# Nanobody variants against ribosomal protein bL21

The target is large ribosomal subunit protein bL21 from Clostridia.

Target sequence: MYAVVVTGGKQYKVQEGDTLYIEKLNAEPGQKVELTEVLLVEKDGQVKVGTPKVEGAKIVLDVVRHGKGQKIIVFKYKPKKNYRRKKGHRQPFTQVVVEKIEA

Starting nanobody, numbered sequentially: AVQLQASGGGFVQPGGSLRLSCAASGFISSRDLMGWFRQAPGKEREFVSAIDWKTGTTYYADSVKGRFTISRDNSKNTVYLQMNSLRAEDTATYYCAALVELGYSRPGKPVEMYWGQGTQVTVSS

Computed backbone of the complex, before any changes:
Amino acid sequence: MYAVVVTGGKQYKVQEGDTLYIEKLNAEPGQKVELTEVLLVEKDGQVKVGTPKVEGAKIVLDVVRHGKGQKIIVFKYKPKKNYRRKKGHRQPFTQVVVEKIEA
Amino acid sequence: AVQLQASGGGFVQPGGSLRLSCAASGFISSRDLMGWFRQAPGKEREFVSAIDWKTGTTYYADSVKGRFTISRDNSKNTVYLQMNSLRAEDTATYYCAALVELGYSRPGKPVEMYWGQGTQVTVSS
């Protein structure tokens, strides 16, 4: 069983037990978050597709931690000299575990 | 961007057969699921059949099991739907869809779903 879910403006294919690094959520580590914008669910050889979302489906996430990804260096100049004029930008993320897919 | 071209629809008598084709073009980094959905007038779009591109696993709606067969041709980036023993209730616009992985460098398996234009299948006496 798997689903396609939208969070943070992006789509993810998920299965129960998956660890994901998604756009930062407003939740604390140890909390659960429910996502309801489910575009597709596969269960026992049956596929449901949302128009726009699969009604009655939700994904329960366990929030593990927040963090920031690898530094993104602006590509406006070569990294020889003076390329570090401003701090790199790291994308905020939330690490979650897919606890349950309810469909 | 990925583009899907569906073809093979038409008019057929009950008990007849049709073969739908869906060719994928454009830049495809990795294909996950590809298949067919249909929508009759006044009804919601419903699943018909799909194939997992990696494993070759096939999926069928209960209403089409034993009558429809999905297959693929990797060299042509194409899926086929062989529709046999067609019934009036199979009348619909058939849409090809693909679930494509956007990049293997991002965690979480980000995906995008693409839809083709519909092809009309009409089953009538």

All structures and binding effects here are model predictions, and experiments might show something different.

## CDR1 and CDR3 around target Lys13

The first variant puts tryptophan in place of binder Asp32, serine in place of Arg106 and glycine in place of Lys109. In the starting design, the initial reference, these residues respectively form a salt bridge with target Lys13, sit near the like-charged target Lys10, and hydrogen-bond to the Lys13 backbone. The variant underperforms in silico and has no reliable pose. Losing the salt bridge may contribute, but the three effects cannot be separated.

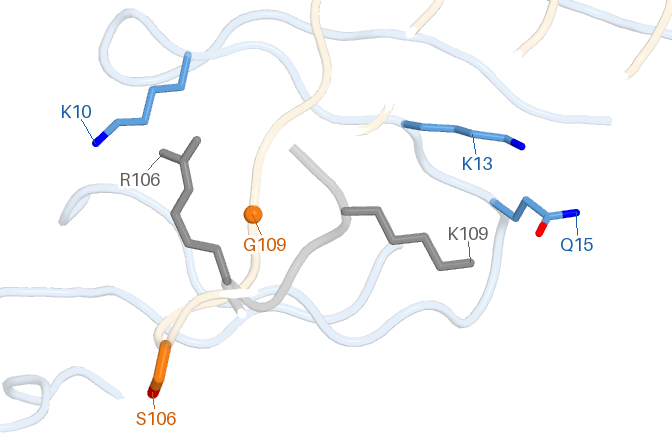
Serine in place of Arg106 and glycine in place of Lys109 are overlaid on the reference pose near target Lys10, Lys13 and Gln15, with old side chains gray, new ones orange and target residues blue. Only one of the repeated predictions is pictured each time, with dashes for its possible hydrogen bonds; the discussion ignores those that don't recur across predictions.

Tyrosine in place of binder Lys109 changes a residue that pairs with the backbone of target Lys13. Predicted binding is about the same, and the reference stands. Tyrosine keeps the hydrogen bond and rests against Lys13, while binder Phe37 gains contact with target Val47. A bond between backbones probably leaves some freedom in the side chain.

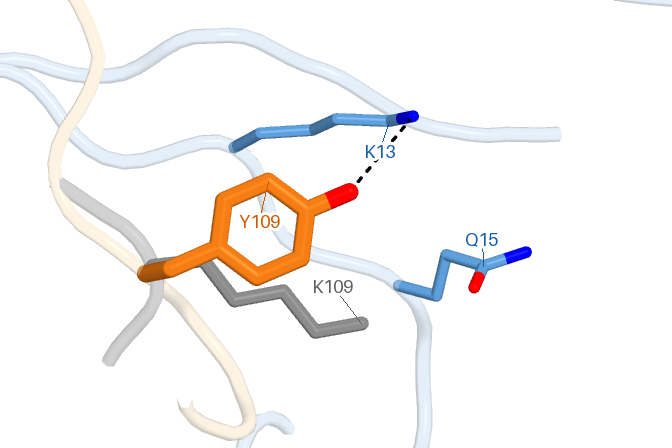
Tyrosine in place of Lys109 is shown beside target Lys13 and Gln15.

The next variant has methionine in place of binder Pro107, leucine in place of Gly108 and threonine in place of Val111. The proline touches target Tyr21, and the glycine grazes Tyr12, Lys13 and Leu20. The valine lies against target Val4, Gln11 and Tyr12, with a backbone hydrogen bond to Gln11. This combination is predicted to bind far worse. No dependable pose emerges, and altered loop shape or packing could be responsible.

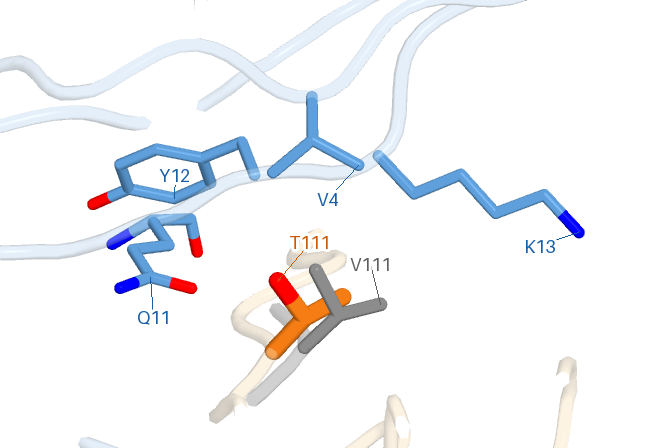
Threonine in place of Val111 is shown among target Val4, Gln11, Tyr12 and Lys13.

## CDR2 and the patch at target Val4 and Leu40

Aspartate in place of binder Tyr59 removes a CDR2 ring that rests on target Glu42 and Gly45. The variant underperforms heavily in silico and cannot be placed with confidence. The swap probably sacrifices packing while bringing a negative charge near Glu42.

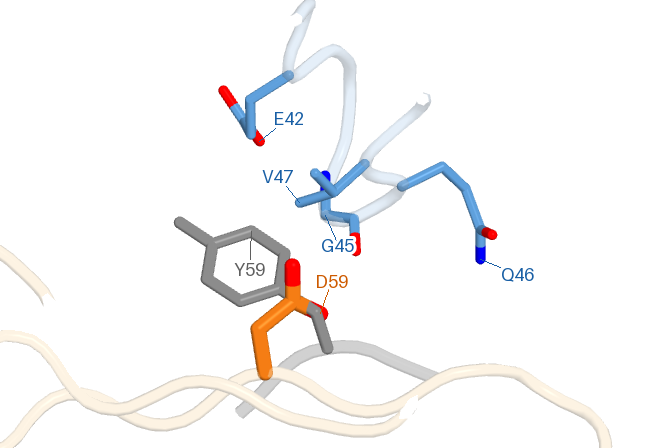
Aspartate in place of Tyr59 appears with target Glu42, Gly45, Gln46 and Val47.

Binder Leu99 contacts target Val4. With tyrosine in place of Leu99, the nanobody is predicted to bind far worse. Its pose is uncertain, but a long ring with a polar tip may not fit this nonpolar spot.

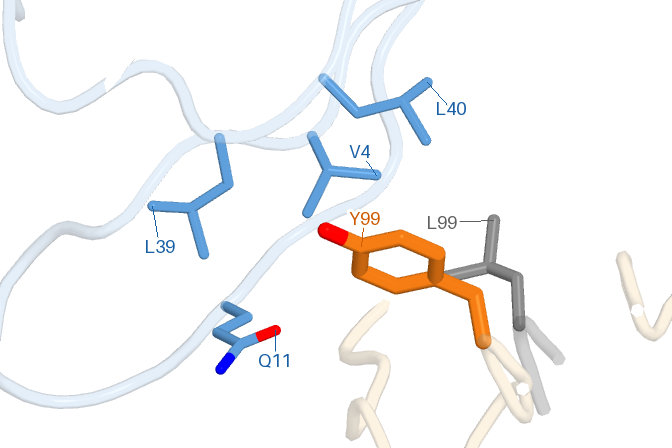
Tyrosine in place of Leu99 appears with target Val4, Gln11, Leu39 and Leu40.

Tyrosine in place of binder Met113 changes the side chain lying against target Leu40. In silico, it underperforms by a wide margin, with no trustworthy pose. Flexible methionine may adapt to this hydrophobic surface more easily than a rigid ring bearing a hydroxyl.

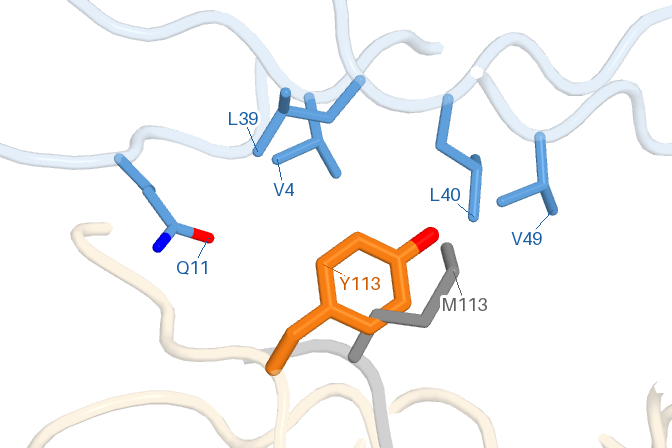
Tyrosine in place of Met113 is drawn near target Val4, Leu39, Leu40 and Val49.

## Along the target strand from Lys10 to Lys13

Glutamine in place of binder Val111 alters the residue nestled against target Val4, Gln11 and Tyr12. The variant is predicted to bind far worse, and its placement is unresolved. A longer, polar side chain plausibly disrupts both the packing and the backbone pairing with Gln11.

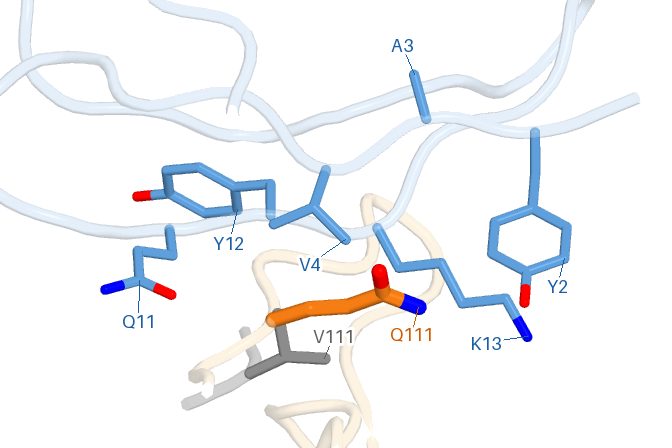
Glutamine in place of Val111 is overlaid on the reference pose near target Val4, Gln11, Tyr12 and Lys13.

Tyrosine in place of binder Asp32 exchanges the salt-bridge partner of target Lys13, this time as a lone swap. It underperforms in silico and yields no reliable pose. An aromatic ring seems a poor substitute for the charge pair, consistent with the earlier variant containing Trp32.

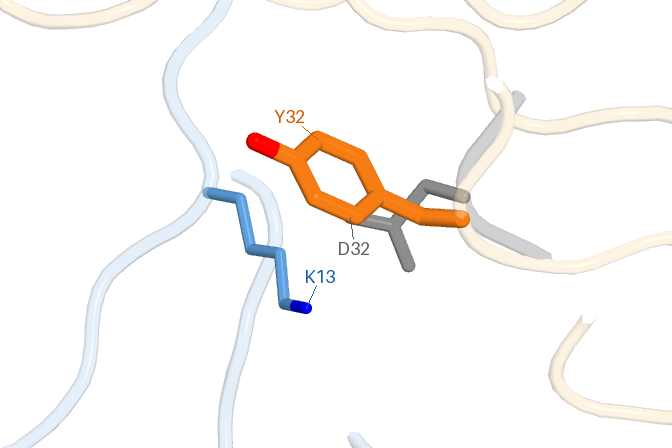
Tyrosine in place of Asp32 is shown beside target Lys13.

Serine in place of binder Val111 offers a smaller side chain where valine meets target Val4, Gln11 and Tyr12. Predicted binding is far worse. No pose is dependable, but serine probably supplies too little nonpolar surface to fill the site.

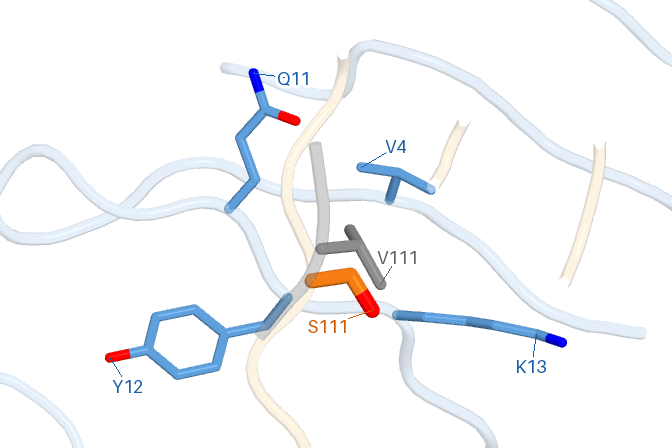
Serine in place of Val111 appears among target Val4, Gln11, Tyr12 and Lys13.

Aspartate in place of binder Arg106 reverses the positive charge close to target Lys10. This variant outperforms the reference in silico and replaces it. Asp106 forms a salt bridge with Lys10, and binder Phe37 gains contact with target Val47. Relief of repulsion, perhaps helped by the new attraction, is the likely reason.

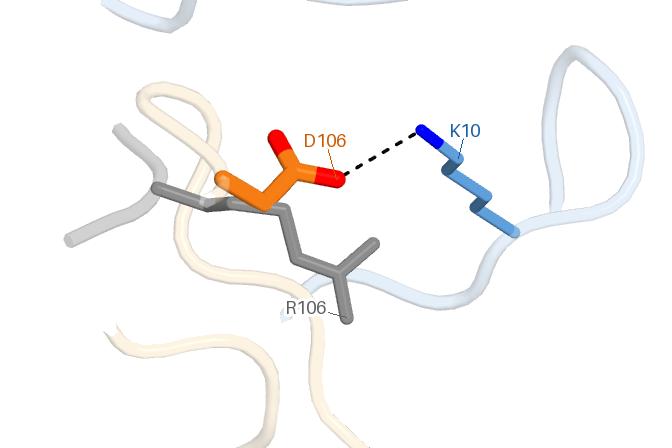
Aspartate in place of Arg106 is drawn beside target Lys10.

## The CDR3 loop and its neighbors

With Asp106 carried forward, the next swap is valine in place of binder Pro107, which has no consistent target contact in this reference. The variant is predicted to bind worse, although valine reaches target Tyr21. The contacts do not explain the loss; proline may help hold the loop's shape.

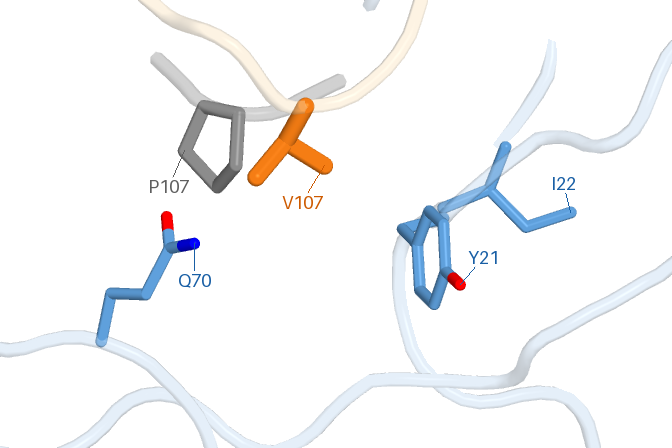
Valine in place of Pro107 is shown with target Tyr21, Ile22 and Gln70.

Phenylalanine in place of binder Met113 again changes the partner of target Leu40. It underperforms in silico. The ring touches target Leu40 and Val49, but binder Phe37 loses its contact with target Val47. As with tyrosine here, a rigid ring may disturb the surrounding packing.

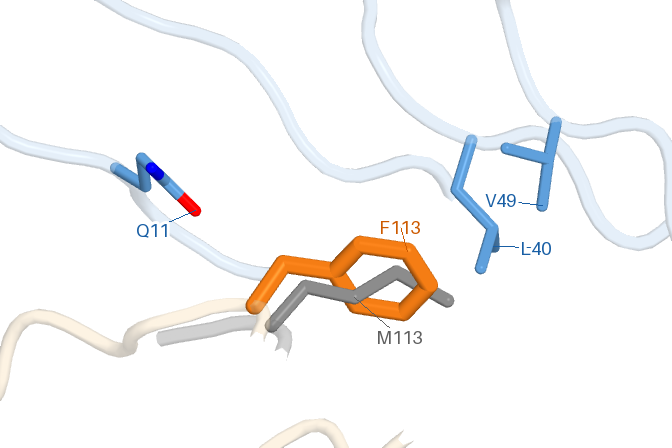
Phenylalanine in place of Met113 appears with target Gln11, Leu40 and Val49.

Binder Pro110 rests against target Tyr12. With glutamine in place of Pro110, the variant is predicted to bind better and becomes the reference. Glutamine contacts both target Lys10 and Tyr12, and binder Lys109 regains a backbone hydrogen bond to target Lys13 that the previous reference lacks. Longer reach and a less constrained backbone may let the loop lie better along the strand. The salt bridge from binder Asp106 disappears, suggesting that it is dispensable.

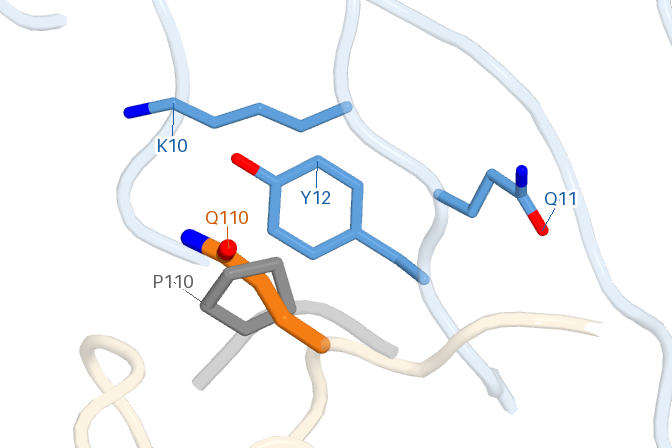
Glutamine in place of Pro110 is drawn with target Lys10, Gln11 and Tyr12.

Another variant combines phenylalanine in place of binder Pro107, tryptophan in place of Gln110 and lysine in place of Met113. In the current reference, the proline touches target Tyr21, the glutamine Lys10 and Tyr12, and the methionine Leu40 and Val49. The combination underperforms severely in silico, with no credible pose. A charge on the hydrophobic patch is one plausible cause, though either new ring could also interfere.

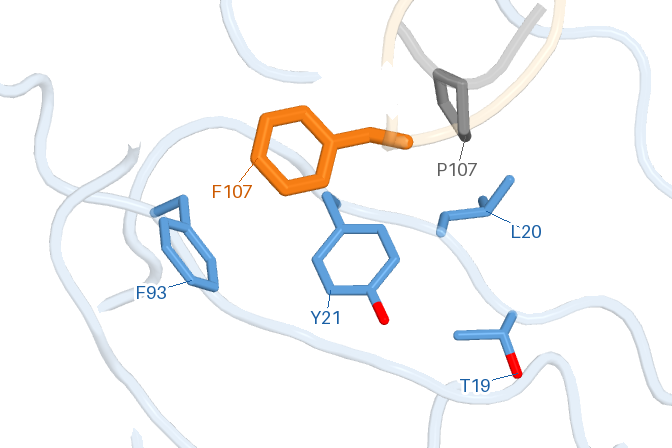
Phenylalanine in place of Pro107 is overlaid on the reference pose near target Thr19, Leu20, Tyr21 and Phe93.

Valine in place of binder Leu33 comes with isoleucine in place of Leu99 and glutamine in place of Glu112. Leu99 contacts target Val4, while Leu33 and Glu112 only brush target Tyr2 and Gln11, respectively. The variant outperforms the reference in silico, and all three swaps are kept. The new residues make only glancing contacts. Elsewhere, binder Arg45 gains target Val49, binder Met113 gains target Val4 and Leu39, and binder Val111 loses Val4. The benefit may come from this repacking, but no single swap can be credited.

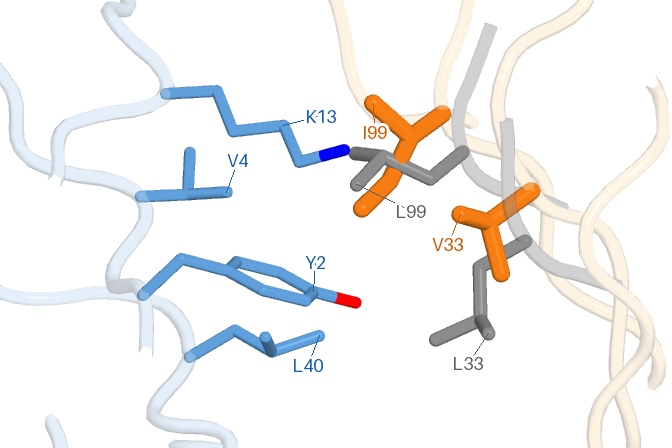
Isoleucine in place of Leu99 and valine in place of Leu33 appear with target Tyr2, Val4, Lys13 and Leu40.

Leucine in place of binder Val111 enlarges a residue that now touches target Gln11, Tyr12 and Lys13 and still pairs with the Gln11 backbone. The variant is predicted to bind far worse and has no reliable pose. Hydrophobicity alone seems insufficient: valine's compact, beta-branched shape, which suits an extended strand, probably matters too.

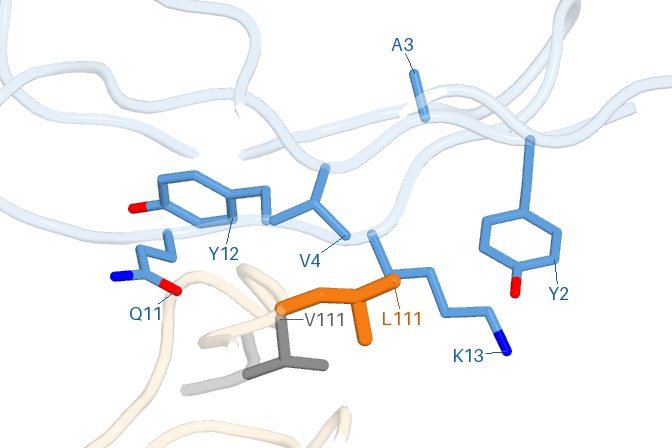
Leucine in place of Val111 is overlaid on the reference pose near target Val4, Gln11, Tyr12 and Lys13.

## The whole interface

The best design carries Val33, Ile99, Asp106, Gln110 and Gln112. It is predicted to bind far better than the starting nanobody, with a confidently modelled interface.

Final sequence: AVQLQASGGGFVQPGGSLRLSCAASGFISSRDVMGWFRQAPGKEREFVSAIDWKTGTTYYADSVKGRFTISRDNSKNTVYLQMNSLRAEDTATYYCAAIVELGYSDPGKQVQMYWGQGTQVTVSS

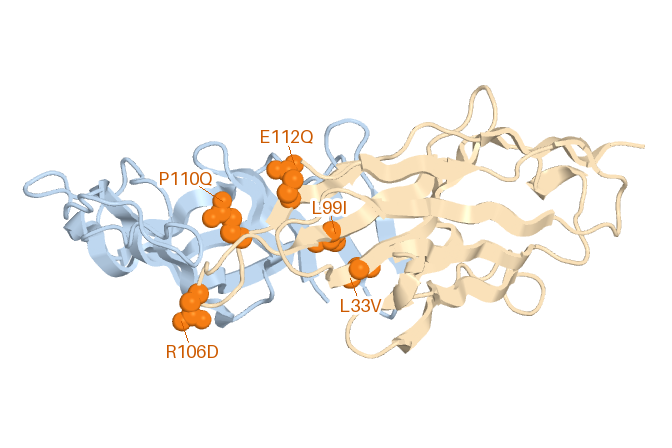
The final complex shows the target in pale blue and the binder in pale orange, with side chains that differ from the start as orange spheres.

The predictions favor a CDR3 that runs along the target strand, with binder positions 109 and 111 pairing with the backbones of target Lys13 and Gln11. Valine is preferred at 111 over every alternative tried, and glutamine over proline at 110. Position 109 tolerates tyrosine in the starting design, although its lysine forms a salt bridge with target Asp18 in the final model.

Beside this strand, the predictions favor flexible, nonpolar methionine at binder position 113, against target Val4, Leu39 and Leu40, and an aliphatic residue at 99. They also favor aspartate at 32 opposite target Lys13, aspartate over arginine at 106, proline at 107, and tyrosine at 59 against target Gly45. Binder framework residues Phe37, Arg45, Phe47, Tyr60 and Trp115 cover target Gln46, Val47, Val49 and Thr51, though no variant tests them.

The models argue against aromatic rings at binder positions 32, 99 and 113, aspartate at 59, a positive charge facing target Lys10, and polar or larger side chains at 111. An added contact does not by itself improve predicted binding, so each swap is best judged together with its effect on neighboring contacts.